# Shaping an antibody interface against a BRCT domain

An arginine, able to form salt bridges at its tip and pack along its stem, lay in a loop of the site on a BRCT domain-containing protein from Candidatus Zambryskibacteria. The binder was an antibody Fv. All structures and binding effects here were computed, and only experiments could confirm them.

Target sequence: MARSIIDWFADKENKKLFARLLKQIHILPVQSRASDRGALMGKSFVLTGTLEGMSREEAKEKIRELGGKVHESVSKNTDYVIYGRDPGEKFDKAKKLEVRILNEKEFSNMLG

Starting Fv: VH: EVQLVESGGGLVQPGGSLRLSCATSGYTGRYIIMHWMRQAPGKGLEWVAGIDPAINSISYADSVKGRFTISVDKSKNTLYLQMNSLRAEDTAVYYCARGATRGTRSLSGVFSVWGQGTLVTVSS VL: DIQMTQSPSSLSASVGDRVTITCRASQDISNLLNWYQQKPGKAPKLLIYYTDRLQSGVPSRFSGSGSGTDYTLTISSLQPEDFATYYCQQEYEDPLTFGAGTKVEIK

Computed backbone of the complex, before any changes:
Amino acid sequence: MARSIIDWFADKENKKLFARLLKQIHILPVQSRASDRGALMGKSFVLTGTLEGMSREEAKEKIRELGGKVHESVSKNTDYVIYGRDPGEKFDKAKKLEVRILNEKEFSNMLG
Amino acid sequence: EVQLVESGGGLVQPGGSLRLSCATSGYTGRYIIMHWMRQAPGKGLEWVAGIDPAINSISYADSVKGRFTISVDKSKNTLYLQMNSLRAEDTAVYYCARGATRGTRSLSGVFSVWGQGTLVTVSS
Amino acid sequence: DIQMTQSPSSLSASVGDRVTITCRASQDISNLLNWYQQKPGKAPKLLIYYTDRLQSGVPSRFSGSGSGTDYTLTISSLQPEDFATYYCQQEYEDPLTFGAGTKVEIK
Repeated sequence: MARSIIDWFADKENKKLFARLLKQIHILPVQSRASDRGALMGKSFVLTGTLEGMSREEAKEKIRELGGKVHESVSKNTDYVIYGRDPGEKFDKAKKLEVRILNEKEFSNMLG
Repeated sequence: EVQLVESGGGLVQPGGSLRLSCATSGYTGRYIIMHWMRQAPGKGLEWVAGIDPAINSISYADSVKGRFTISVDKSKNTLYLQMNSLRAEDTAVYYCARGATRGTRSLSGVFSVWGQGTLVTVSS
Repeated sequence: DIQMTQSPSSLSASVGDRVTITCRASQDISNLLNWYQQKPGKAPKLLIYYTDRLQSGVPSRFSGSGSGTDYTLTISSLQPEDFATYYCQQEYEDPLTFGAGTKVEIK
């Protein structure tokens, strides 16, 4: 294990790749689209029902890429419930707690 | 008490332009989801456009898309509807409305507060 | 677009009558259905949201029910001040759409 790691870093091409990665880390956090990636920072989401234009997993990935968190249950602290076709108990709970509900078009507009 | 006051209606020729304003005391509030509806004389209600800055959402009815622009000026607490290429079928009373607010939440598409309306007449 | 079909288009009833207005959506709208009252010369007023939730200040004689595509507004005992036109509205998807309205006339 330790020898394989040492061998990896001894490789000239791997050192070069690692150096480029370190430079990207310092550059990307400063210049990258951090504002875009953080657009949903501090926001919590629950998904329910079937989306037409993307899978539930695609939706989760897009939310996380923008700094949002996805939960499996609705609470008073949930910021948004995204609903698709045939939404179930999570949708009913969102309405009961008056948590903001977004349809797929509104969600897509939010993602930009 | 939240109040909405529309202005800017009037008589305009077909192909003309008009800008409606909706002054709101509640625009400085936490939830600012605003809509325009219209009602042709003797007819039912029609949704025209909506804006929700919190989720970067602007949407239009197909009948006005490309001709009308909804916008908000936060410094003046004012919602606008810019209407271009006006047609006779755009003749209506135009209402602004605000999405419902319950406690700390804004409910989209639930029109709890309406202005009194402003008449737009598109006629030769 | 989701079409909302209200019936009847108008009705006449006596004070004290039970009045029922129906609204049918062209597709399942998952109970995202609101009701408004509009009196002549006035802006609409929200009565009920989310199918059956009574707006603050609305008399308890108003109630809503339904699911899927079929929704109902009921006035349990019609009062003289209930003369108005009633509209349903779906908020399931854009464009937001209203029914054509039901005019309630007091005999």

Numbering is sequential along each chain, and residues without a heavy-chain or light-chain label belong to the target. Initially, that arginine, Arg100, paired with heavy-chain Asp52, while the light chain covered Tyr83, Phe91 and Lys95. Each variant was made from and compared with the parent sequence, the best design so far.

## The heavy-chain loop beside Arg100

Scoring placed heavy-chain Ile33→Leu and Ser108→Gly with light-chain Tyr92→Ala far below the parent sequence in predicted binding. Heavy-chain Ser108 had hydrogen-bonded to Arg100 and Glu106, and light-chain Tyr92 had rested against Tyr83. Removing the hydroxyl and ring may have cost both contacts, but no reliable pose emerged.

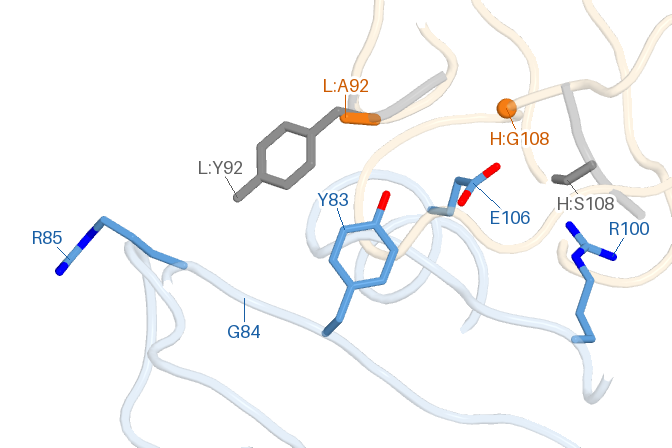
Light-chain Tyr92→Ala and heavy-chain Ser108→Gly are overlaid on the parent pose near Tyr83, Arg100 and Glu106, with old side chains gray, new ones orange and target residues blue. Each close-up shows one of several predicted models, with close polar atoms joined by dashes; the text counts only contacts that most of the models share.

All told, the variant with heavy-chain Ser59→Val and Ser108→Tyr plus light-chain Tyr49→Leu was predicted to bind more weakly. The new tyrosine lay against Arg100 without serine's hydrogen bonds, leucine could not keep the hydrogen bond to Glu98, and valine made no lasting contact. Lost polar contacts were the likely cost.

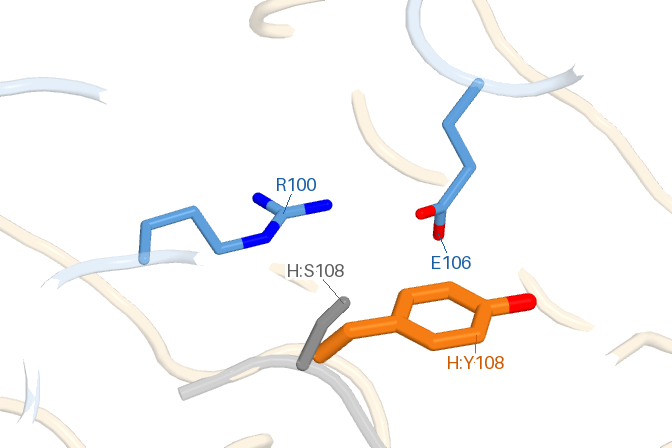
Heavy-chain Ser108→Tyr is shown beside Arg100 and Glu106.

## The patch around Tyr83 and Phe91

The computed effect of heavy-chain Ala54→Asp and Gly109→Arg with light-chain Ser30→Ile on binding was favorable, and this variant became the parent sequence. Arginine added a salt bridge to Glu106, while the nonpolar isoleucine extended packing from Phe91 to Tyr83 and Pro87. Aspartate, like alanine, only grazed Tyr80. Together, the gains apparently outweighed a lost hydrogen bond between heavy-chain Ser57 and Asn109.

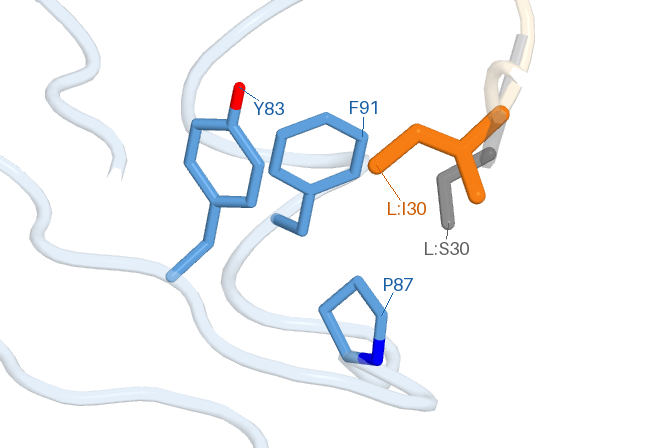
Light-chain Ser30→Ile is shown with Tyr83, Pro87 and Phe91.

Modelling placed heavy-chain Arg109→His with light-chain Leu32→Met below the parent sequence. Methionine kept leucine's partners, Tyr83, Phe91 and Ile101, but the mostly neutral histidine offered Glu106 only a hydrogen bond. The pose shifted, and light-chain Arg53 lost its salt bridge to Glu98, suggesting that these ion pairs mattered.

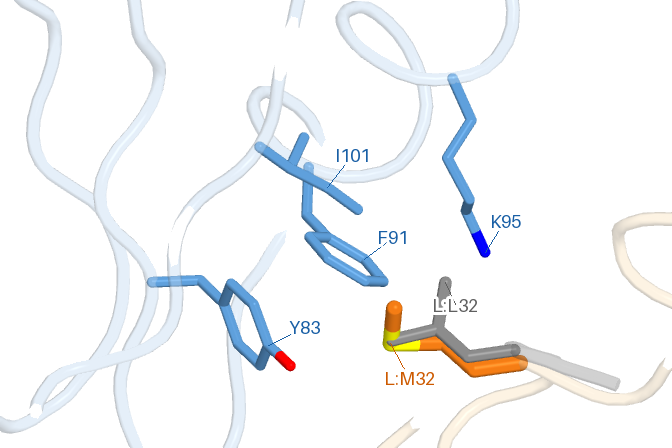
Light-chain Leu32→Met appears among Tyr83, Phe91, Lys95 and Ile101.

## Nonpolar surfaces near Met110 and Ile101

Overall, the heavy-chain Ile55→Phe and Ser106→Arg variant was expected to bind far more weakly. Isoleucine had nestled against Leu102, Glu106 and Met110; in a shifted pose, the bulkier ring met Leu40, Tyr80 and Met110. The new arginine brought positive charge near Arg100, so both fit and repulsion may have contributed.

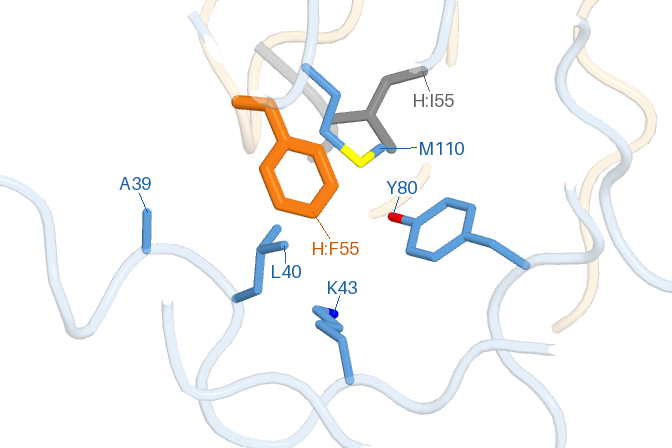
Heavy-chain Ile55→Phe is shown with Leu40, Tyr80 and Met110.

For heavy-chain Leu107→Ser with light-chain Ile30→Tyr and Leu32→Tyr, the predicted effect on binding was strongly unfavorable. The heavy-chain leucine had leaned on Glu98, and both light-chain residues on Tyr83 and Phe91. Two tyrosines may have crowded that patch, although the variant could not be positioned reliably.

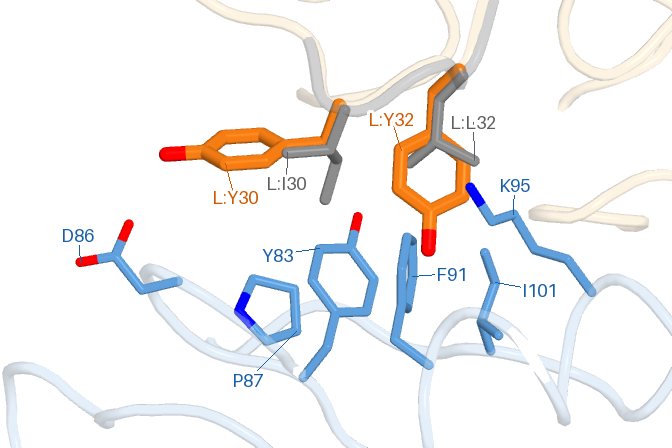
Light-chain Ile30→Tyr and Leu32→Tyr are overlaid on the parent pose near Tyr83, Pro87 and Phe91.

Calculations put heavy-chain Ile33→Gln and Leu107→Lys with light-chain Leu32→Val below the parent sequence. Glutamine remained peripheral, and lysine gained a salt bridge to Glu98. However, the pose moved, and neither the shorter valine nor light-chain Ile30 covered Tyr83, a loss that new charge pairing seemingly failed to repay.

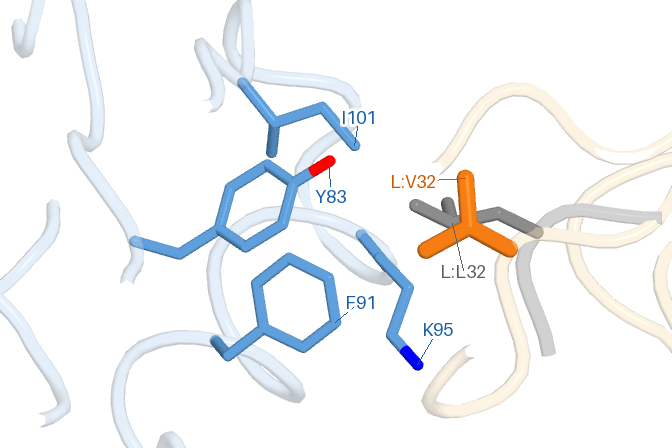
Light-chain Leu32→Val appears with Tyr83, Phe91, Lys95 and Ile101.

## The edge at Lys95 and Glu98

Taken together, heavy-chain Asp54→Trp and light-chain Tyr50→Met were predicted to weaken binding greatly. Methionine retained tyrosine's contact with Lys95, while tryptophan merely brushed Arg100. Heavy-chain Ile55 lost its backbone hydrogen bond to Met110 and heavy-chain Leu107 its packing against Glu98, perhaps because the large indole disturbed neighboring loops.

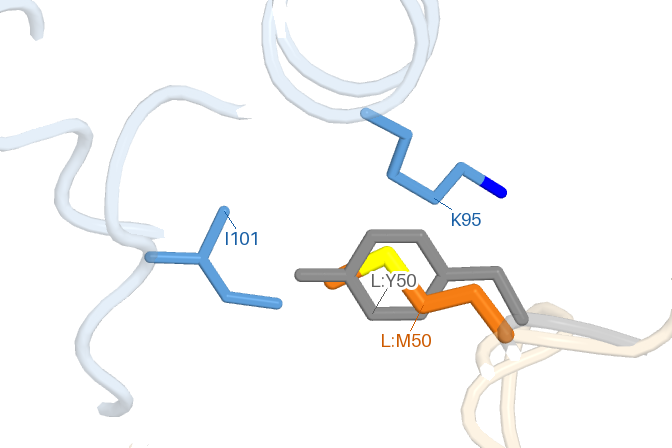
Light-chain Tyr50→Met is shown beside Lys95 and Ile101.

The modelled effect of heavy-chain Leu107→Asp with light-chain Arg53→Met on binding was unfavorable. Arginine had paired with Glu98 and hydrogen-bonded to the backbone of Lys95 and Lys96; methionine held no steady contact. Aspartate paired with Lys95 in an altered pose, apparently without compensating.

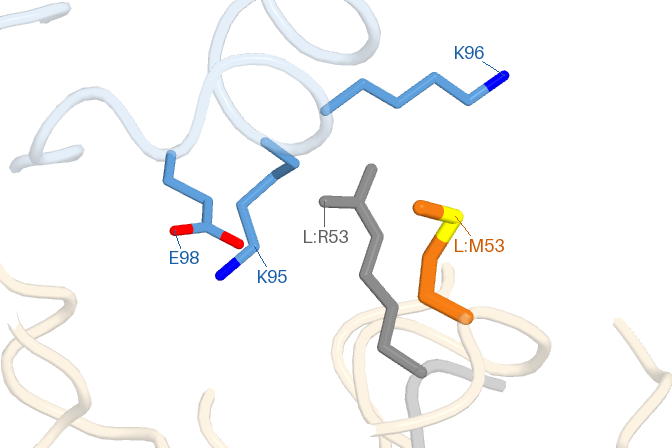
Light-chain Arg53→Met appears with Lys95, Lys96 and Glu98.

## The Glu106 helix and neighboring loops

Scoring placed heavy-chain Ser57→Phe and Thr104→Lys with light-chain Asp94→Glu above the parent sequence in predicted binding, and all three were kept. Phenylalanine covered Glu106 and Asn109, where serine had only skimmed the latter. The longer glutamate hydrogen-bonded to Asn103 and, through its backbone, to Lys105, despite approaching the like-charged Glu106. Lysine found no partner, making the other mutations the likelier contributors.

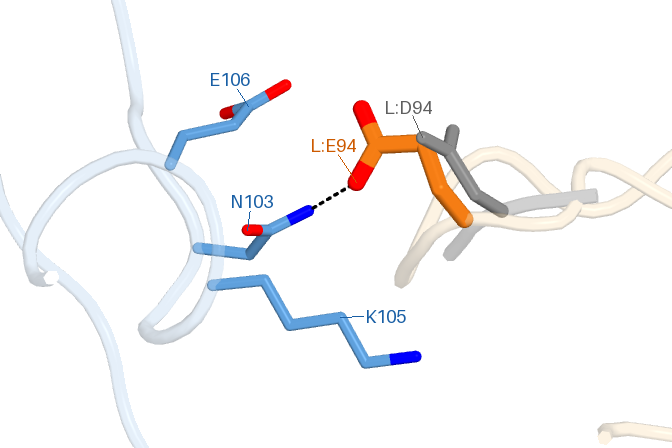
Light-chain Asp94→Glu is shown with Asn103, Lys105 and Glu106.

All told, the variant combining heavy-chain Leu107→Ser with light-chain Leu32→Tyr and Tyr92→Asp was predicted to bind far more weakly. Both original light-chain residues had pressed against Tyr83. Enlarging one and charging the other plausibly spoiled that fit, but there was no dependable pose to inspect.

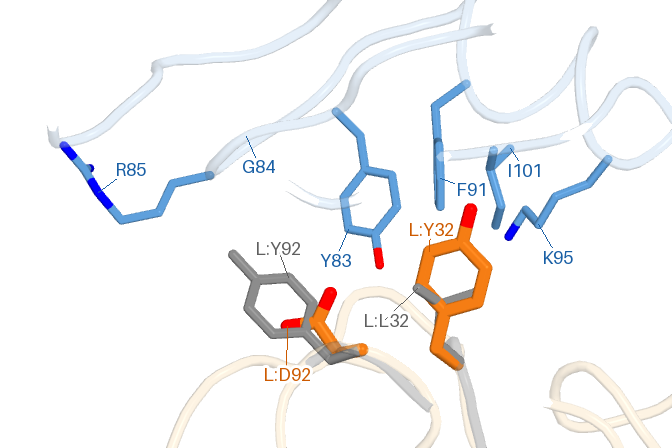
Light-chain Leu32→Tyr and Tyr92→Asp are overlaid on the parent pose near Tyr83, Phe91 and Ile101.

The computed effect of heavy-chain Asp54→Pro, Ser106→Gly and Leu107→Ser on binding was roughly neutral, and the parent sequence stayed. Aspartate's hydrogen bond to Tyr80 and leucine's packing against Glu98 disappeared, while glycine hydrogen-bonded to the Glu98 backbone and heavy-chain Ser108 to Arg100. This tolerance suggested that the light-chain mutations had driven the earlier declines involving heavy-chain Leu107→Ser.

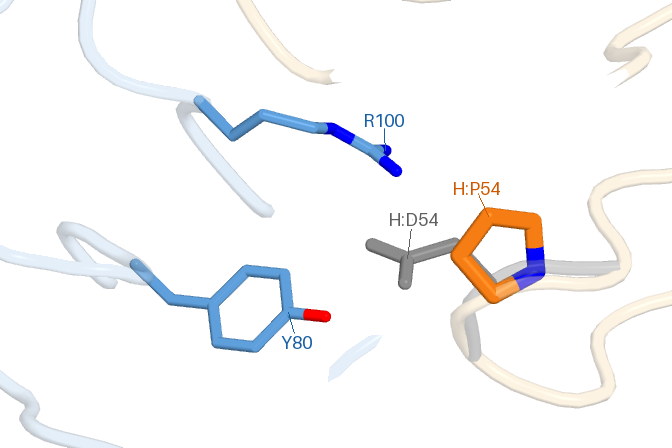
Heavy-chain Asp54→Pro appears beside Tyr80 and Arg100.

Modelling ranked heavy-chain Pro53→Leu with Gly99→Pro above the parent sequence, and both were carried forward. Neither position steadily touched the target before or after, so direct contacts did not explain the result. Because proline restricts the backbone, loop shape may have changed; heavy-chain Ser108 did gain a hydrogen bond to Arg100.

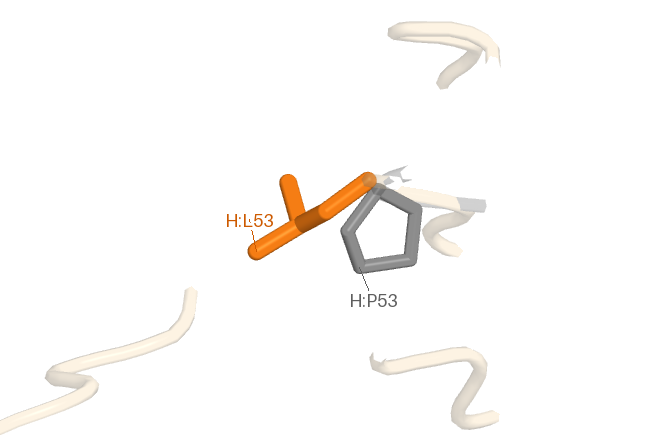
Heavy-chain Pro53→Leu is shown with no target residue near enough to draw.

## Contacts on either side of Ile101

On balance, the variant with heavy-chain Ile33→Phe and light-chain Asn31→Thr and Tyr50→Lys was expected to bind about as strongly as the parent sequence, and was not adopted. Phenylalanine settled against Arg100 and threonine hydrogen-bonded to Lys95. Lysine gave up tyrosine's packing against Lys95 and Ile101, and light-chain bonds to Glu98 vanished, so gains and losses seemed to cancel.

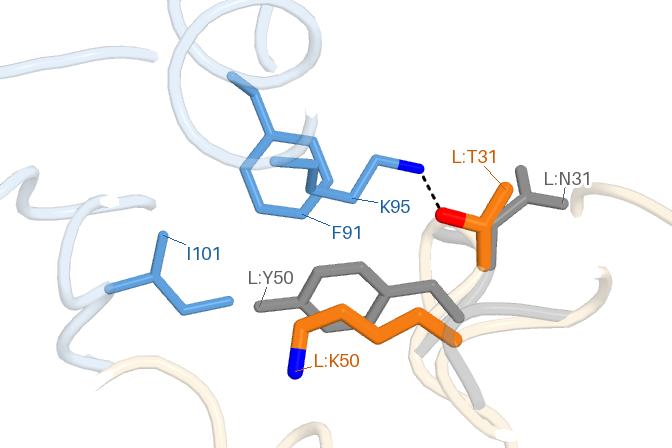
Light-chain Tyr50→Lys and Asn31→Thr appear with Phe91, Lys95 and Ile101.

For heavy-chain Ile55→Leu with light-chain Glu93→Asn and Glu94→Lys, the predicted effect on binding was sharply unfavorable. Leucine, branched differently from isoleucine, lost packing against Tyr80 and Glu106. Asparagine picked up a hydrogen bond to Asn103, but lysine surrendered those to Asn103 and Lys105 and scarcely reached Glu106. Geometry apparently mattered more than nominal charge.

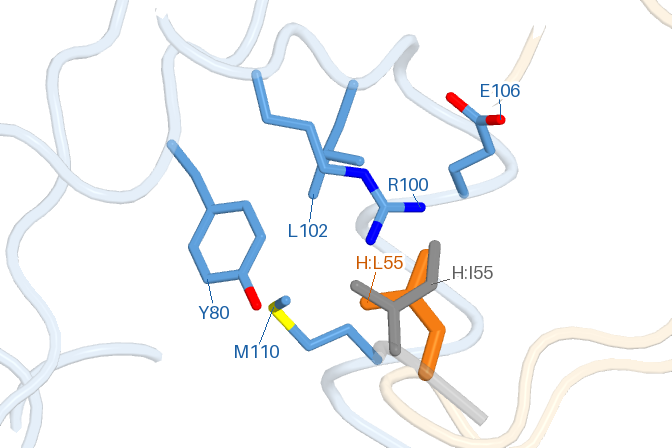
Heavy-chain Ile55→Leu is shown among Tyr80, Arg100, Leu102, Glu106 and Met110.

Calculations put heavy-chain Ser106→Pro with light-chain Tyr50→Ile and Pro95→Leu far below the parent sequence. Isoleucine reached Lys95 but, unlike tyrosine, missed Ile101. The other positions made little contact, yet the proline changes may have reshaped their loops: heavy-chain Arg109 lost its hydrogen bond to Ile101, as did light-chain Tyr92 to Asn103.

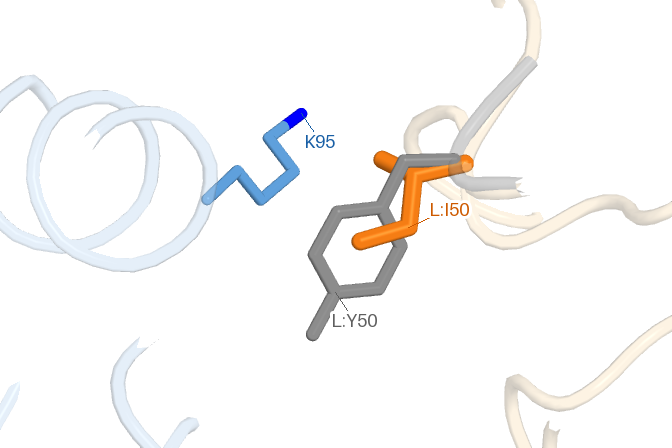
Light-chain Tyr50→Ile appears beside Lys95.

Together, the reversions heavy-chain Phe57→Ser and light-chain Ile30→Ser were predicted to weaken binding. The heavy-chain serine lost packing against Lys105 and Glu106, and the light-chain serine against Tyr83 and Pro87. Hydrogen bonds to Asn109 and Lys95 returned, but seemed a poor substitute for broad nonpolar contact.

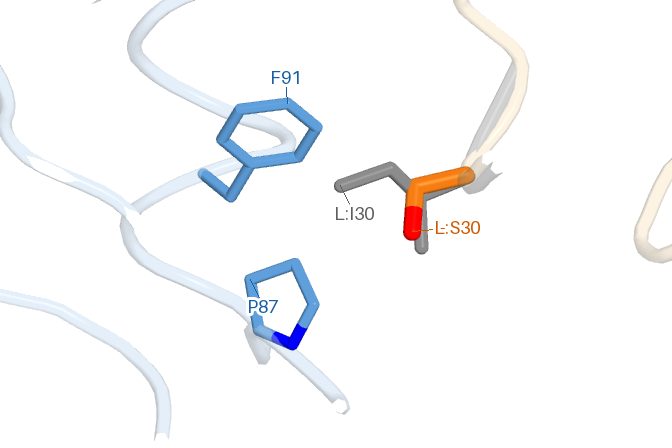
Light-chain Ile30→Ser is shown with Pro87 and Phe91.

## The whole interface

The best design carried heavy-chain Pro53→Leu, Ala54→Asp, Ser57→Phe, Gly99→Pro, Thr104→Lys and Gly109→Arg, with light-chain Ser30→Ile and Asp94→Glu. Its predicted binding was far better than the starting design's, with a confidently modelled interface.

Final Fv: VH: EVQLVESGGGLVQPGGSLRLSCATSGYTGRYIIMHWMRQAPGKGLEWVAGIDLDINFISYADSVKGRFTISVDKSKNTLYLQMNSLRAEDTAVYYCARPATRGKRSLSRVFSVWGQGTLVTVSS VL: DIQMTQSPSSLSASVGDRVTITCRASQDIINLLNWYQQKPGKAPKLLIYYTDRLQSGVPSRFSGSGSGTDYTLTISSLQPEDFATYYCQQEYEEPLTFGAGTKVEIK

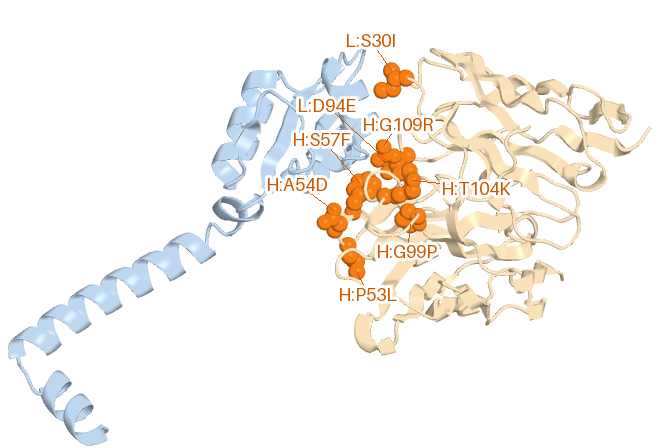
The final complex shows the target in pale blue, the binder in pale orange and the changed side chains as orange spheres.

The predictions favored medium aliphatic side chains at light-chain positions 30 and 32 against Tyr83 and Phe91, flanked by light-chain Tyr50 and Tyr92. Along the Glu106 helix, they favored branched heavy-chain Ile55, aromatic heavy-chain Phe57 and hydrogen-bonding light-chain Glu94. Charged target residues were best met by complementary partners: heavy-chain Asp52, Asp54 and Ser108 for Arg100, heavy-chain Arg109 for Glu106, and light-chain Arg53 for Glu98.

They disfavored variants that resized light-chain Leu32, reshaped heavy-chain Ile55, removed the light-chain Tyr92 ring, or replaced heavy-chain Ser108 or either salt-bridging arginine. Because mutations always came in groups, each single-position preference remained an inference.